# Mutating a minibinder against a Phytophthora parasitica RxLR effector

The target is an RxLR effector protein from Phytophthora parasitica, possibly a single domain of it.

Target sequence: MKYDSLVWNKKTDDEIYMMWVKQGKNPDQIYKRWIRLGKSDEETSRLFLRHNLQPDQLYGILERQGKSMESIYKLWEKLNLGDRRIYNLWVSGKPKKADNEIYRVWYDANVTKNDIRKLLRDAACD

Starting binder sequence: SRREKLRRELLAEFDPSLEELHDLFGRRKELLAAGSGDPAEVEAEISRASAKIGAELKRLKARIKALS

Predicted complex (target, then binder):
């Protein structure tokens, strides 16, 4: 504990990430440790993306950490990861998200009717 | 042109159902803000309207596949 605290005060986030990867920690373990150390979901997610974690893997981590659909969607927008990508994760994931839950998230996030129509049209053309 | 006609049809395909859903979410928001209503009836209507859009999407996907 004390050694880790002193070392972390001297190291960058990217250096700490690489140390944990080298120690064999998986992304879920790394995410949880960052949150306990006071990092935000956004800061931690940007670190993962900077180290080439794929957006679909990040989504899985956020789900397993118990984040709400609304929290994940708001973060996804901040990270500019794409509404079509997360829609596909919602409709093809385990568990599959219910349609009314998806529309509630969009409405609460002030997604316009026109943007929703475009997303659904694009999904139909897949 | 045929492409422009199809694009307009696709844009309009969801308009009535999205309008209904938008109104229902507005009603839900008002009930929650008032704190005195039970939103269960509105939630049921939202579920029905959402399922209708899902069915429309499935039908549209099938139409598009049939063209390819």
């Amino acid at each position: 504990m004390k050694y880790d605290s002193l070392v972390w005060n001297k190291k960058t986030d990217d250096e700490i990430y690489m140390m944990w990867v080298k120690q064999g920690k998986n992304p879920d373990q790394i995410y949880k440790r960052w949150i306990r150390l006071g990092k935000s979901d956004e800061e931690t997610s940007r670190l993962f993306l900077r180290h080439n974690l794929q957006p679909d893997q990040l989504y899985g981590i956020l789900e397993r950490q118990g984040k709400s659909m609304e929290s994940i969607y708001k973060l996804w927008e901040k990270l500019n990861l794409g509404d079509r990508r997360i829609y596909n994760l919602w409709v093809s994931g385990k568990p599959k998200k219910a349609d009314n839950e998806i529309y509630r998230v969009w409405y609460d996030a002030n997604v316009t009717k026109n943007d929703i129509r475009k997303l659904l049209r694009d999904a139909a053309c897949d | 042109s045929r492409r422009e006609k199809l694009r307009r049809e696709l844009l309009a395909e969801f308009d009535p159902s999205l309008e209904e859903l938008h109104d229902l979410f507005g009603r839900r928001k008002e009930l929650l803000a008032a704190g005195s209503g039970d939103p269960a009836e509105v939630e049921a209507e939202i579920s029905r309207a959402s399922a209708k859009i899902g069915a429309e999407l499935k039908r549209l996907k099938a139409r598009i596949k049939a063209l390819s």

All structures and effects described here are computed, and none has been measured by experiment.

## L11R and L57E

As a quick check, are L11R and L57E together a gain, a loss or a wash? A predicted loss, so the starting binder remains the current lead.

Binder L11, in helix 1, rests against target R117 and R121, while binder L57, in helix 2, meets target L120 and A124. With both replaced, the model cannot place the binder reliably. Burying charge where leucines sat is a plausible cost, though the blame cannot be divided between the mutations.

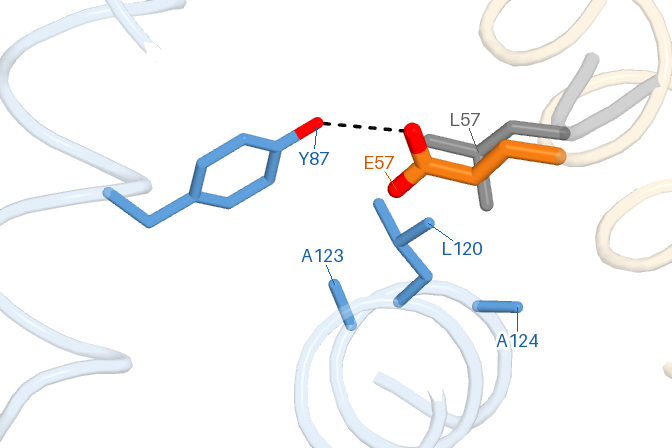
L57E is shown near target Y87, L120, A123 and A124, with the old side chain gray, the new one orange and target residues blue. Here and below, any dashes link polar atoms that lie close in one sampled model; the text goes by what most predictions agree on, which may be fewer bonds.

## L18F

How does L18F compare with the current lead? It probably matches it, and the mutation is not kept.

Binder L18, in helix 1, touches target I116 and R117. Phenylalanine keeps these and also reaches target K113 and L120, while binder E19 gains a salt bridge to target R117. However, binder D15 loses its packing against target R117, and binder S50 loses target D99 and Y103. The gains and losses appear to cancel.

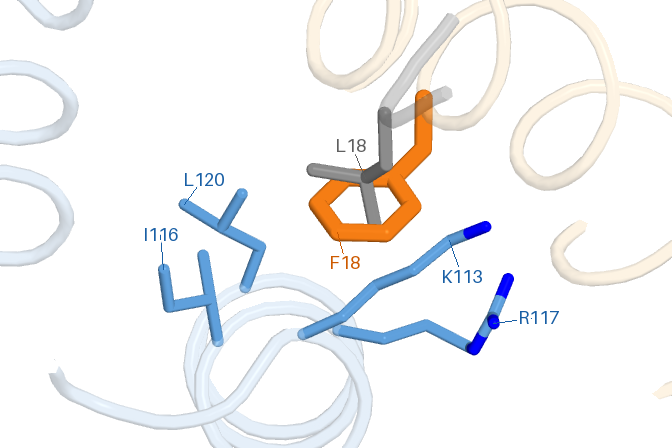
L18F is shown with target K113, I116, R117 and L120.

## F25H and L57V

What do F25H and L57V do to binding? They are predicted to impair it, and both are dropped.

Binder F25, in helix 1, lies against target Y103, R104 and Y107, and binder L57 against target L120 and A124. This design has no dependable bound structure. Histidine is more polar than phenylalanine and valine is shorter than leucine, so either could weaken the nonpolar packing.

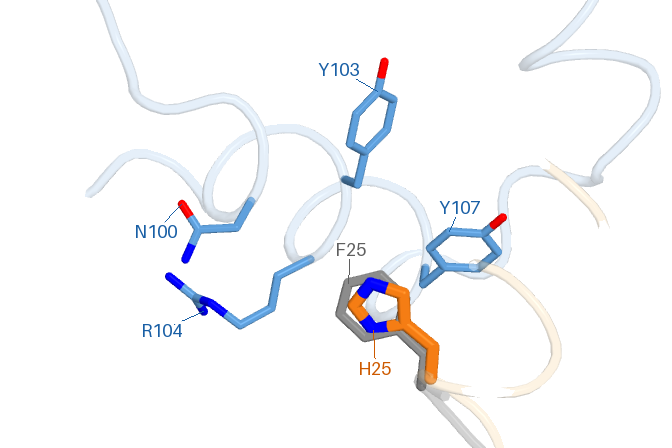
F25H is shown with target N100, Y103, R104 and Y107.

## H22Y

Should H22Y be considered a gain-of-binding mutation? Yes, it is predicted to gain binding, and this design becomes the current lead.

Binder H22, in helix 1, contacts target Y107 and K113. Tyrosine preserves both, adds target I116 and forms a hydrogen bond to the backbone of target V111. The longer aromatic side chain seems to suit this spot by covering more nonpolar surface while bringing a hydroxyl within reach of the backbone.

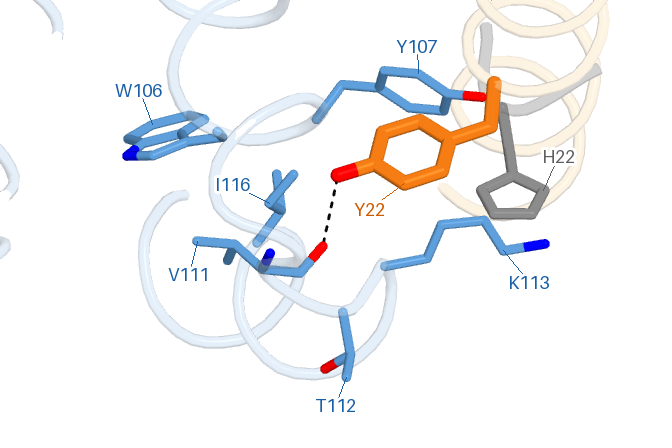
H22Y is shown with target W106, Y107, V111, T112, K113 and I116.

## F14L

Is F14L a gain, a loss or a wash? A predicted wash, so the current lead keeps F14.

In helix 1, binder F14 leans on target R117 and L120, whereas leucine retains only R117. Binder L57 and I64 also lose touch with target A124. That these losses cost so little suggests the ring is not essential in this binding arrangement.

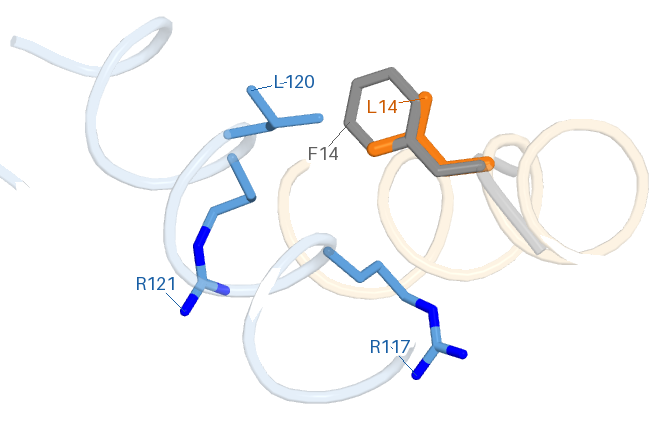
F14L is shown with target R117, L120 and R121.

## F25W

How does F25W fare against the current lead? It is predicted to underperform by a wide margin and is discarded.

Phenylalanine at binder position 25 fits against target Y103, R104 and Y107, but with tryptophan no reliable complex emerges. Being aromatic is apparently not enough. The larger, fused ring may be the wrong shape for the space between these target side chains.

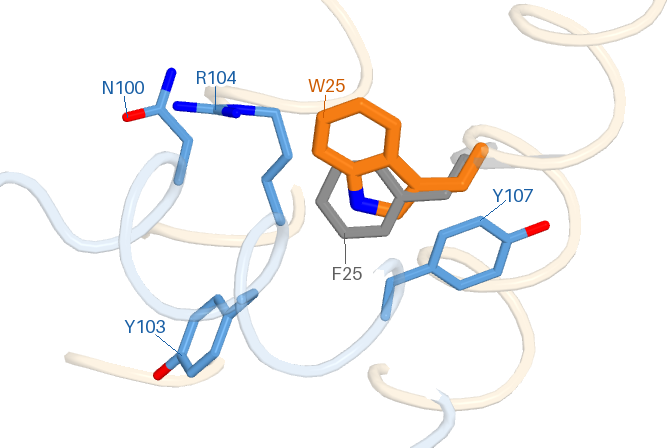
F25W is shown with target N100, Y103, R104 and Y107.

## K61Y

What does K61Y do to binding? It impairs predicted binding, so the lysine stays.

Binder K61, in helix 2, touches target A124. Tyrosine does too, but nearby binder L57 loses its own contact with that alanine. A rigid ring may sit less comfortably here than a flexible lysine, and the mutation also removes a positive charge.

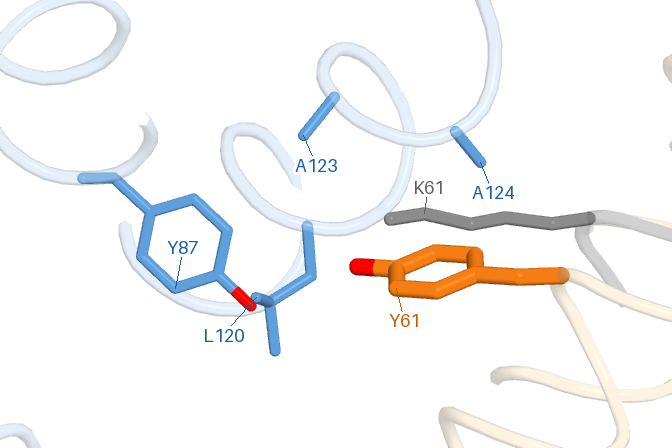
K61Y is shown with target Y87, L120, A123 and A124.

## F14L and F25G

Should F14L with F25G count as a gain of binding? No, the pair is predicted to lose a great deal, and neither is kept.

In the current lead, binder F14 meets target R117 and L120, and binder F25 meets target Y103, R104 and Y107. The mutated binder finds no convincing position. Since F14L alone is about neutral, F25G is the likely cause: glycine removes the whole ring and tends to destabilize a helix.

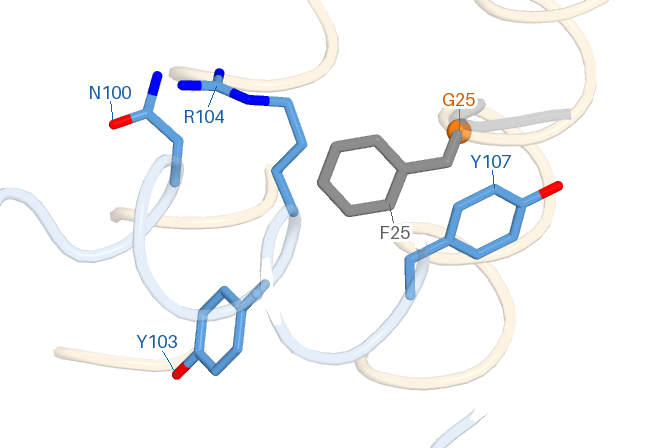
F25G, laid onto the earlier design's pose, is shown with target N100, Y103, R104 and Y107.

## I53L

Does I53L come out as a gain, a loss or a wash? A computed loss, and the current lead is unchanged.

Binder I53, in helix 2, sits against target Y103. Leucine keeps that contact, but binder L57 loses target A124. The two side chains have the same size and similar hydrophobicity, so shape may matter, with isoleucine's branch near the backbone perhaps seating the helix better.

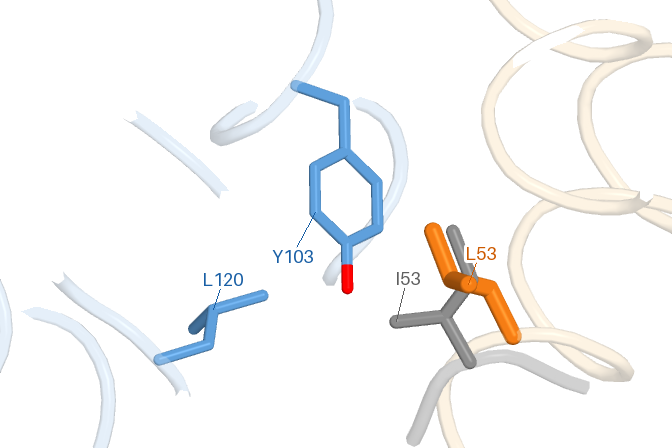
I53L is shown with target Y103 and L120.

## L18P and Y22P

How do L18P and Y22P compare with the current lead? They are expected to underperform it severely and are set aside.

Binder L18 contacts target I116 and R117, while binder Y22 contacts target Y107, K113 and I116 and bonds to the V111 backbone. With the prolines, no trustworthy bound structure is found. Proline lacks the amide hydrogen a helix needs, so the pair probably distorts helix 1 as well as removing those side chains.

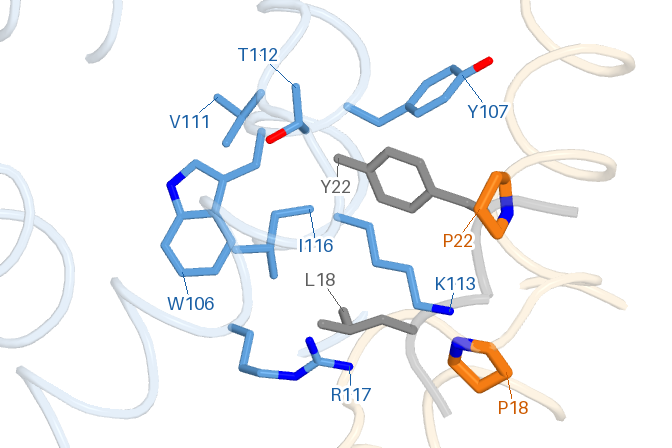
Y22P and L18P are shown with target W106, Y107, V111, T112, K113, I116 and R117.

## I53M

What does I53M do to binding? It is modelled as impairing it, so I53 remains.

Methionine touches target Y103 just as isoleucine does, and the contacts do not explain the drop. Taken with I53L, the result suggests that this position prefers isoleucine's compact, branched shape to other hydrophobic side chains.

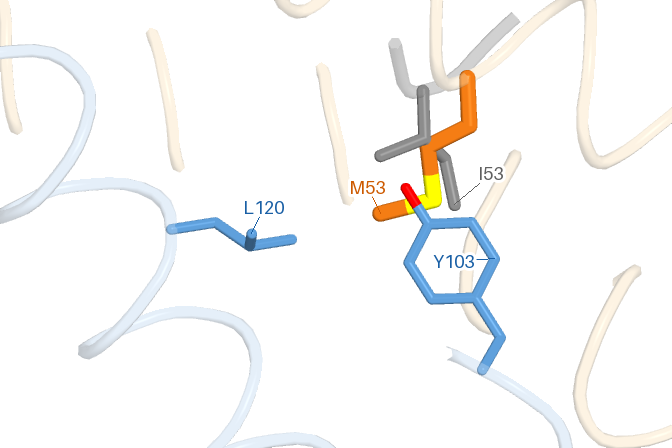
I53M is shown with target Y103 and L120.

## F25K

Is F25K a gain-of-binding mutation? No, it brings a large predicted loss and is rejected.

The binder's ring against target Y103, R104 and Y107 is gone, and the binding arrangement becomes uncertain. Lysine would also put a positive charge near target R104. Because uncharged replacements fare badly too, the simplest inference is that this patch needs phenylalanine's particular size and flat, nonpolar face.

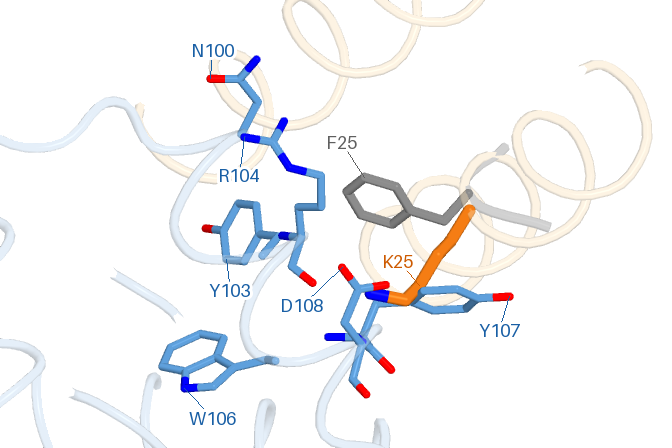
F25K, laid onto the earlier design's pose, is shown with target N100, Y103, R104, W106, Y107 and D108.

## F14H and L18F

Taken together, are F14H and L18F a gain, a loss or a wash? A wash by prediction, and neither is carried forward.

Histidine at binder position 14 gives up target R117 and L120 and finds no lasting partner. Phenylalanine at position 18 adds target Y103, K113 and L120 to I116 and R117.

Elsewhere, binder D15 gains packing and a salt bridge with target R121, and binder L11 trades target R117 for C125. Binder R7 loses target R121, and binder S50 loses target D99. The interface seems to redistribute its contacts without improving.

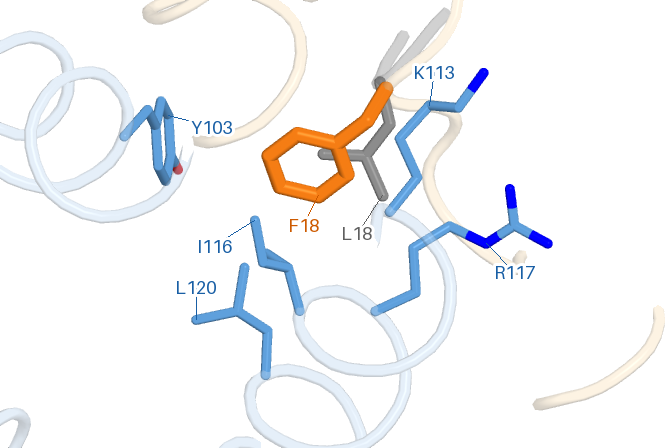
L18F is shown with target Y103, K113, I116, R117 and L120.

## Y22N

How does Y22N measure up to the current lead? It probably underperforms it, so the tyrosine is retained.

Asparagine at binder position 22 still touches target Y107, but loses target K113, I116 and the hydrogen bond to the V111 backbone. A short polar side chain seemingly cannot span this site, consistent with tyrosine's advantage over histidine.

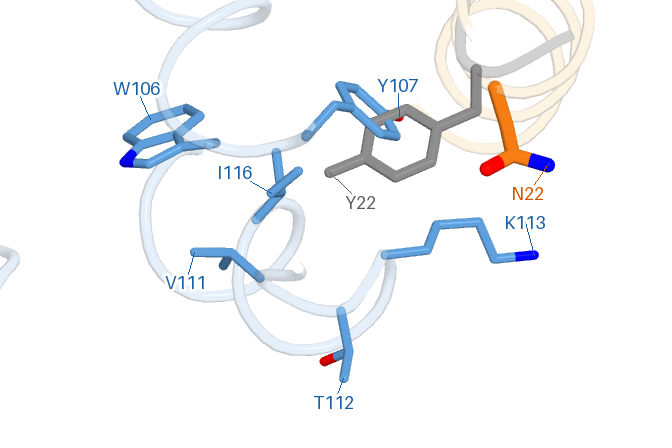
Y22N is shown with target W106, Y107, V111, T112, K113 and I116.

## S50A

What does S50A do to binding? It leaves predicted binding about unchanged, and the current lead keeps serine.

Binder S50, in helix 2, lies close to target D99, N100 and Y103, and alanine keeps the same neighbors. In this arrangement, a small side chain appears sufficient, with or without the hydroxyl.

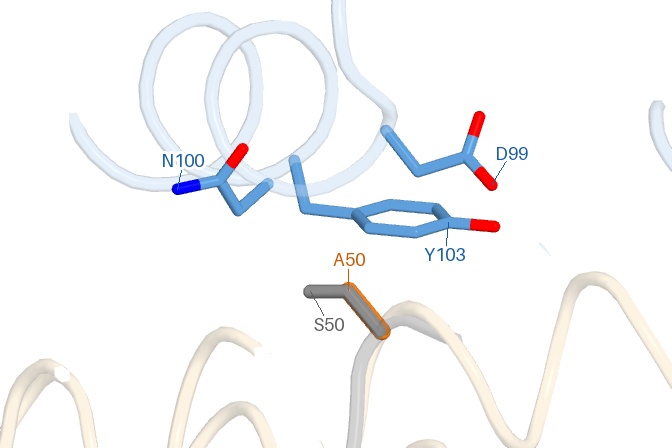
S50A is shown with target D99, N100 and Y103.

## K61E

Should K61E be considered a gain of binding? No, it loses binding in the model and is not adopted.

Like lysine, glutamate touches target A124, but binder L57 loses that contact, as it does with K61Y. Both replacements remove a long, positively charged side chain. Either its reach or its charge may matter, and the contacts do not settle which.

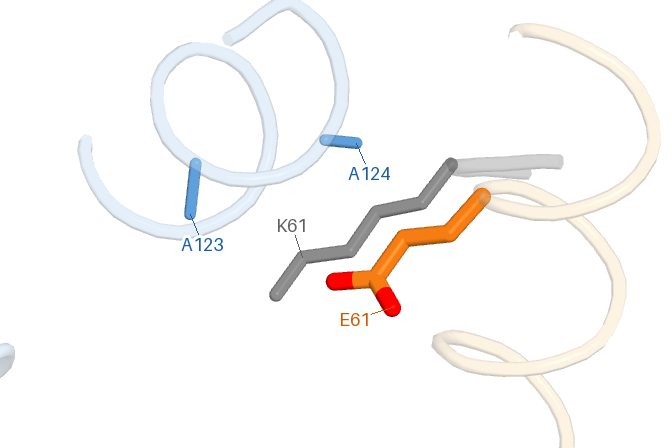
K61E is shown with target A123 and A124.

## G26A

Is G26A a gain, a loss or a wash? A predicted gain, making this design the current lead, with H22Y and G26A.

Glycine and alanine at this helix 1 position both only graze target Y107. Binder L11 loses target R117 and binder E19 loses its packing against target K113, so contacts do not account for the improvement. Alanine favors helices much more than glycine does and may steady the segment beside binder F25.

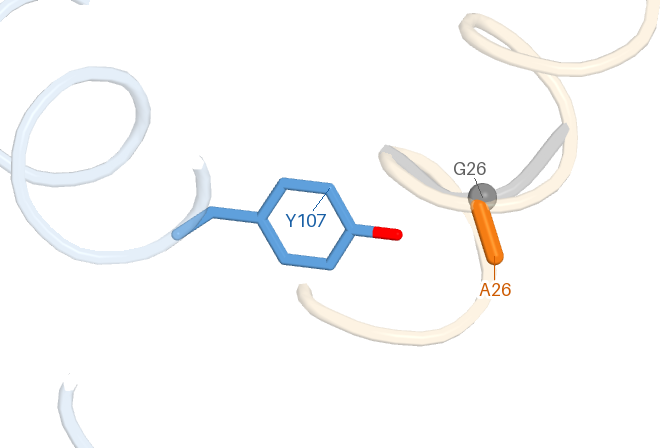
G26A is shown with target Y107.

## P16R and K58A

How do P16R and K58A compare with the current lead? They are predicted to outperform it by a wide margin, and both join H22Y and G26A in the new lead.

Neither position 16, in helix 1, nor position 58, in helix 2, holds a lasting target contact before or after. Yet the binder shifts on the target. Binder L11 gains target R121 and C125, and binder F14 gains target R121. Binder D15 loses its salt bridge to target R117, binder L18 loses target I116, and binder Y22 loses its hydrogen bond to target V111.

The benefit is presumably indirect. Removing proline may regularize helix 1, and alanine may favor helix 2, but neither mutation is tested alone.

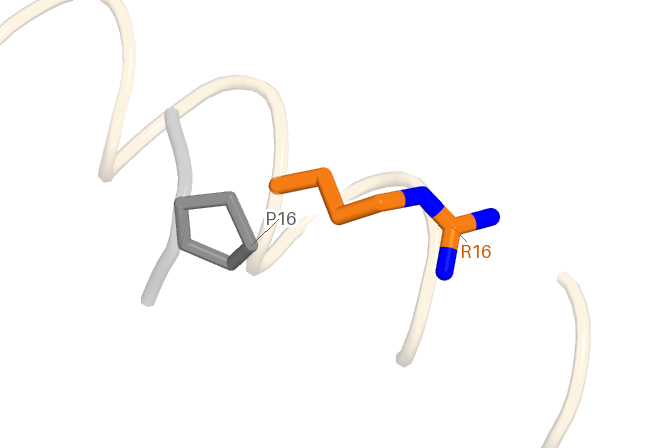
P16R is shown with no target residue close enough to be drawn.

## R7K

What does R7K do to binding? Predicted binding stays about the same, so the current lead keeps R7.

Arginine and lysine at this helix 1 position both just brush target C125. The mutation preserves the charge at the edge of the interface, where the exact side chain seems to matter little.

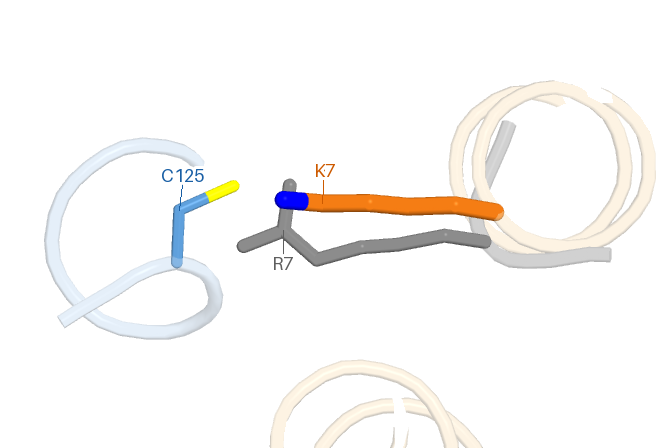
R7K is shown with target C125.

## The final design

The best design overall carries P16R, H22Y, G26A and K58A. Its modelled interface is confident, and it is predicted to bind far better than the starting binder.

Final binder sequence: SRREKLRRELLAEFDRSLEELYDLFARRKELLAAGSGDPAEVEAEISRASAKIGAELARLKARIKALS

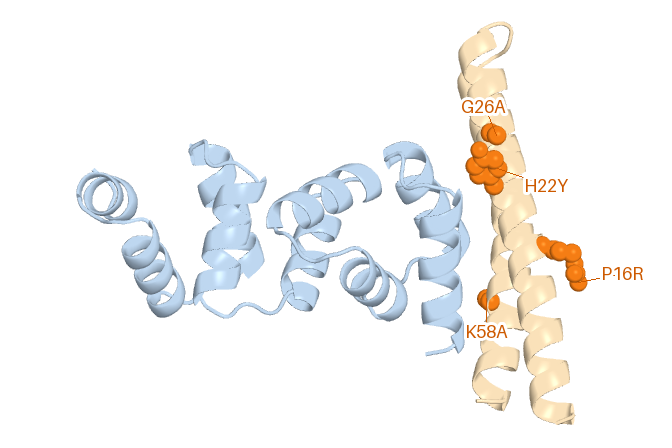
The final complex is shown with the target pale blue, the binder pale orange and the side chains that differ from the start as orange spheres.

## What this target wants from a binder

The predictions favor aromatic side chains against the target's Y103, R104 and Y107 patch. Binder position 25 wants phenylalanine, since every design replacing it fares worse. Position 22 does best with tyrosine, which lies against target Y107 and K113 even after its hydrogen bond is lost.

Along the rest of helix 1, binder L11, F14, L18 and L21 provide nonpolar packing on a surface that includes target Y103, R117, L120, R121 and C125. Positions 14 and 18 tolerate some variation before the binder shifts. In the final model, binder D15, E19 and R28 form salt bridges with target R121, K113 and D108 respectively, although R28 also sits near the like-charged target R104.

On helix 2, the predictions favor isoleucine at 53 and lysine at 61. In the final model, binder K61 pairs with target D99 and hydrogen-bonds to target Y87, while binder K65 bonds to the target A123 backbone. Binder S50 now hydrogen-bonds to target N100, so its earlier tolerance of alanine may no longer hold.

The predictions also appear to favor helix-friendly residues at positions with little or no target contact. They argue against prolines within helix 1, putting charges at 11 and 57 together, shortening residue 22 and changing the ring at 25.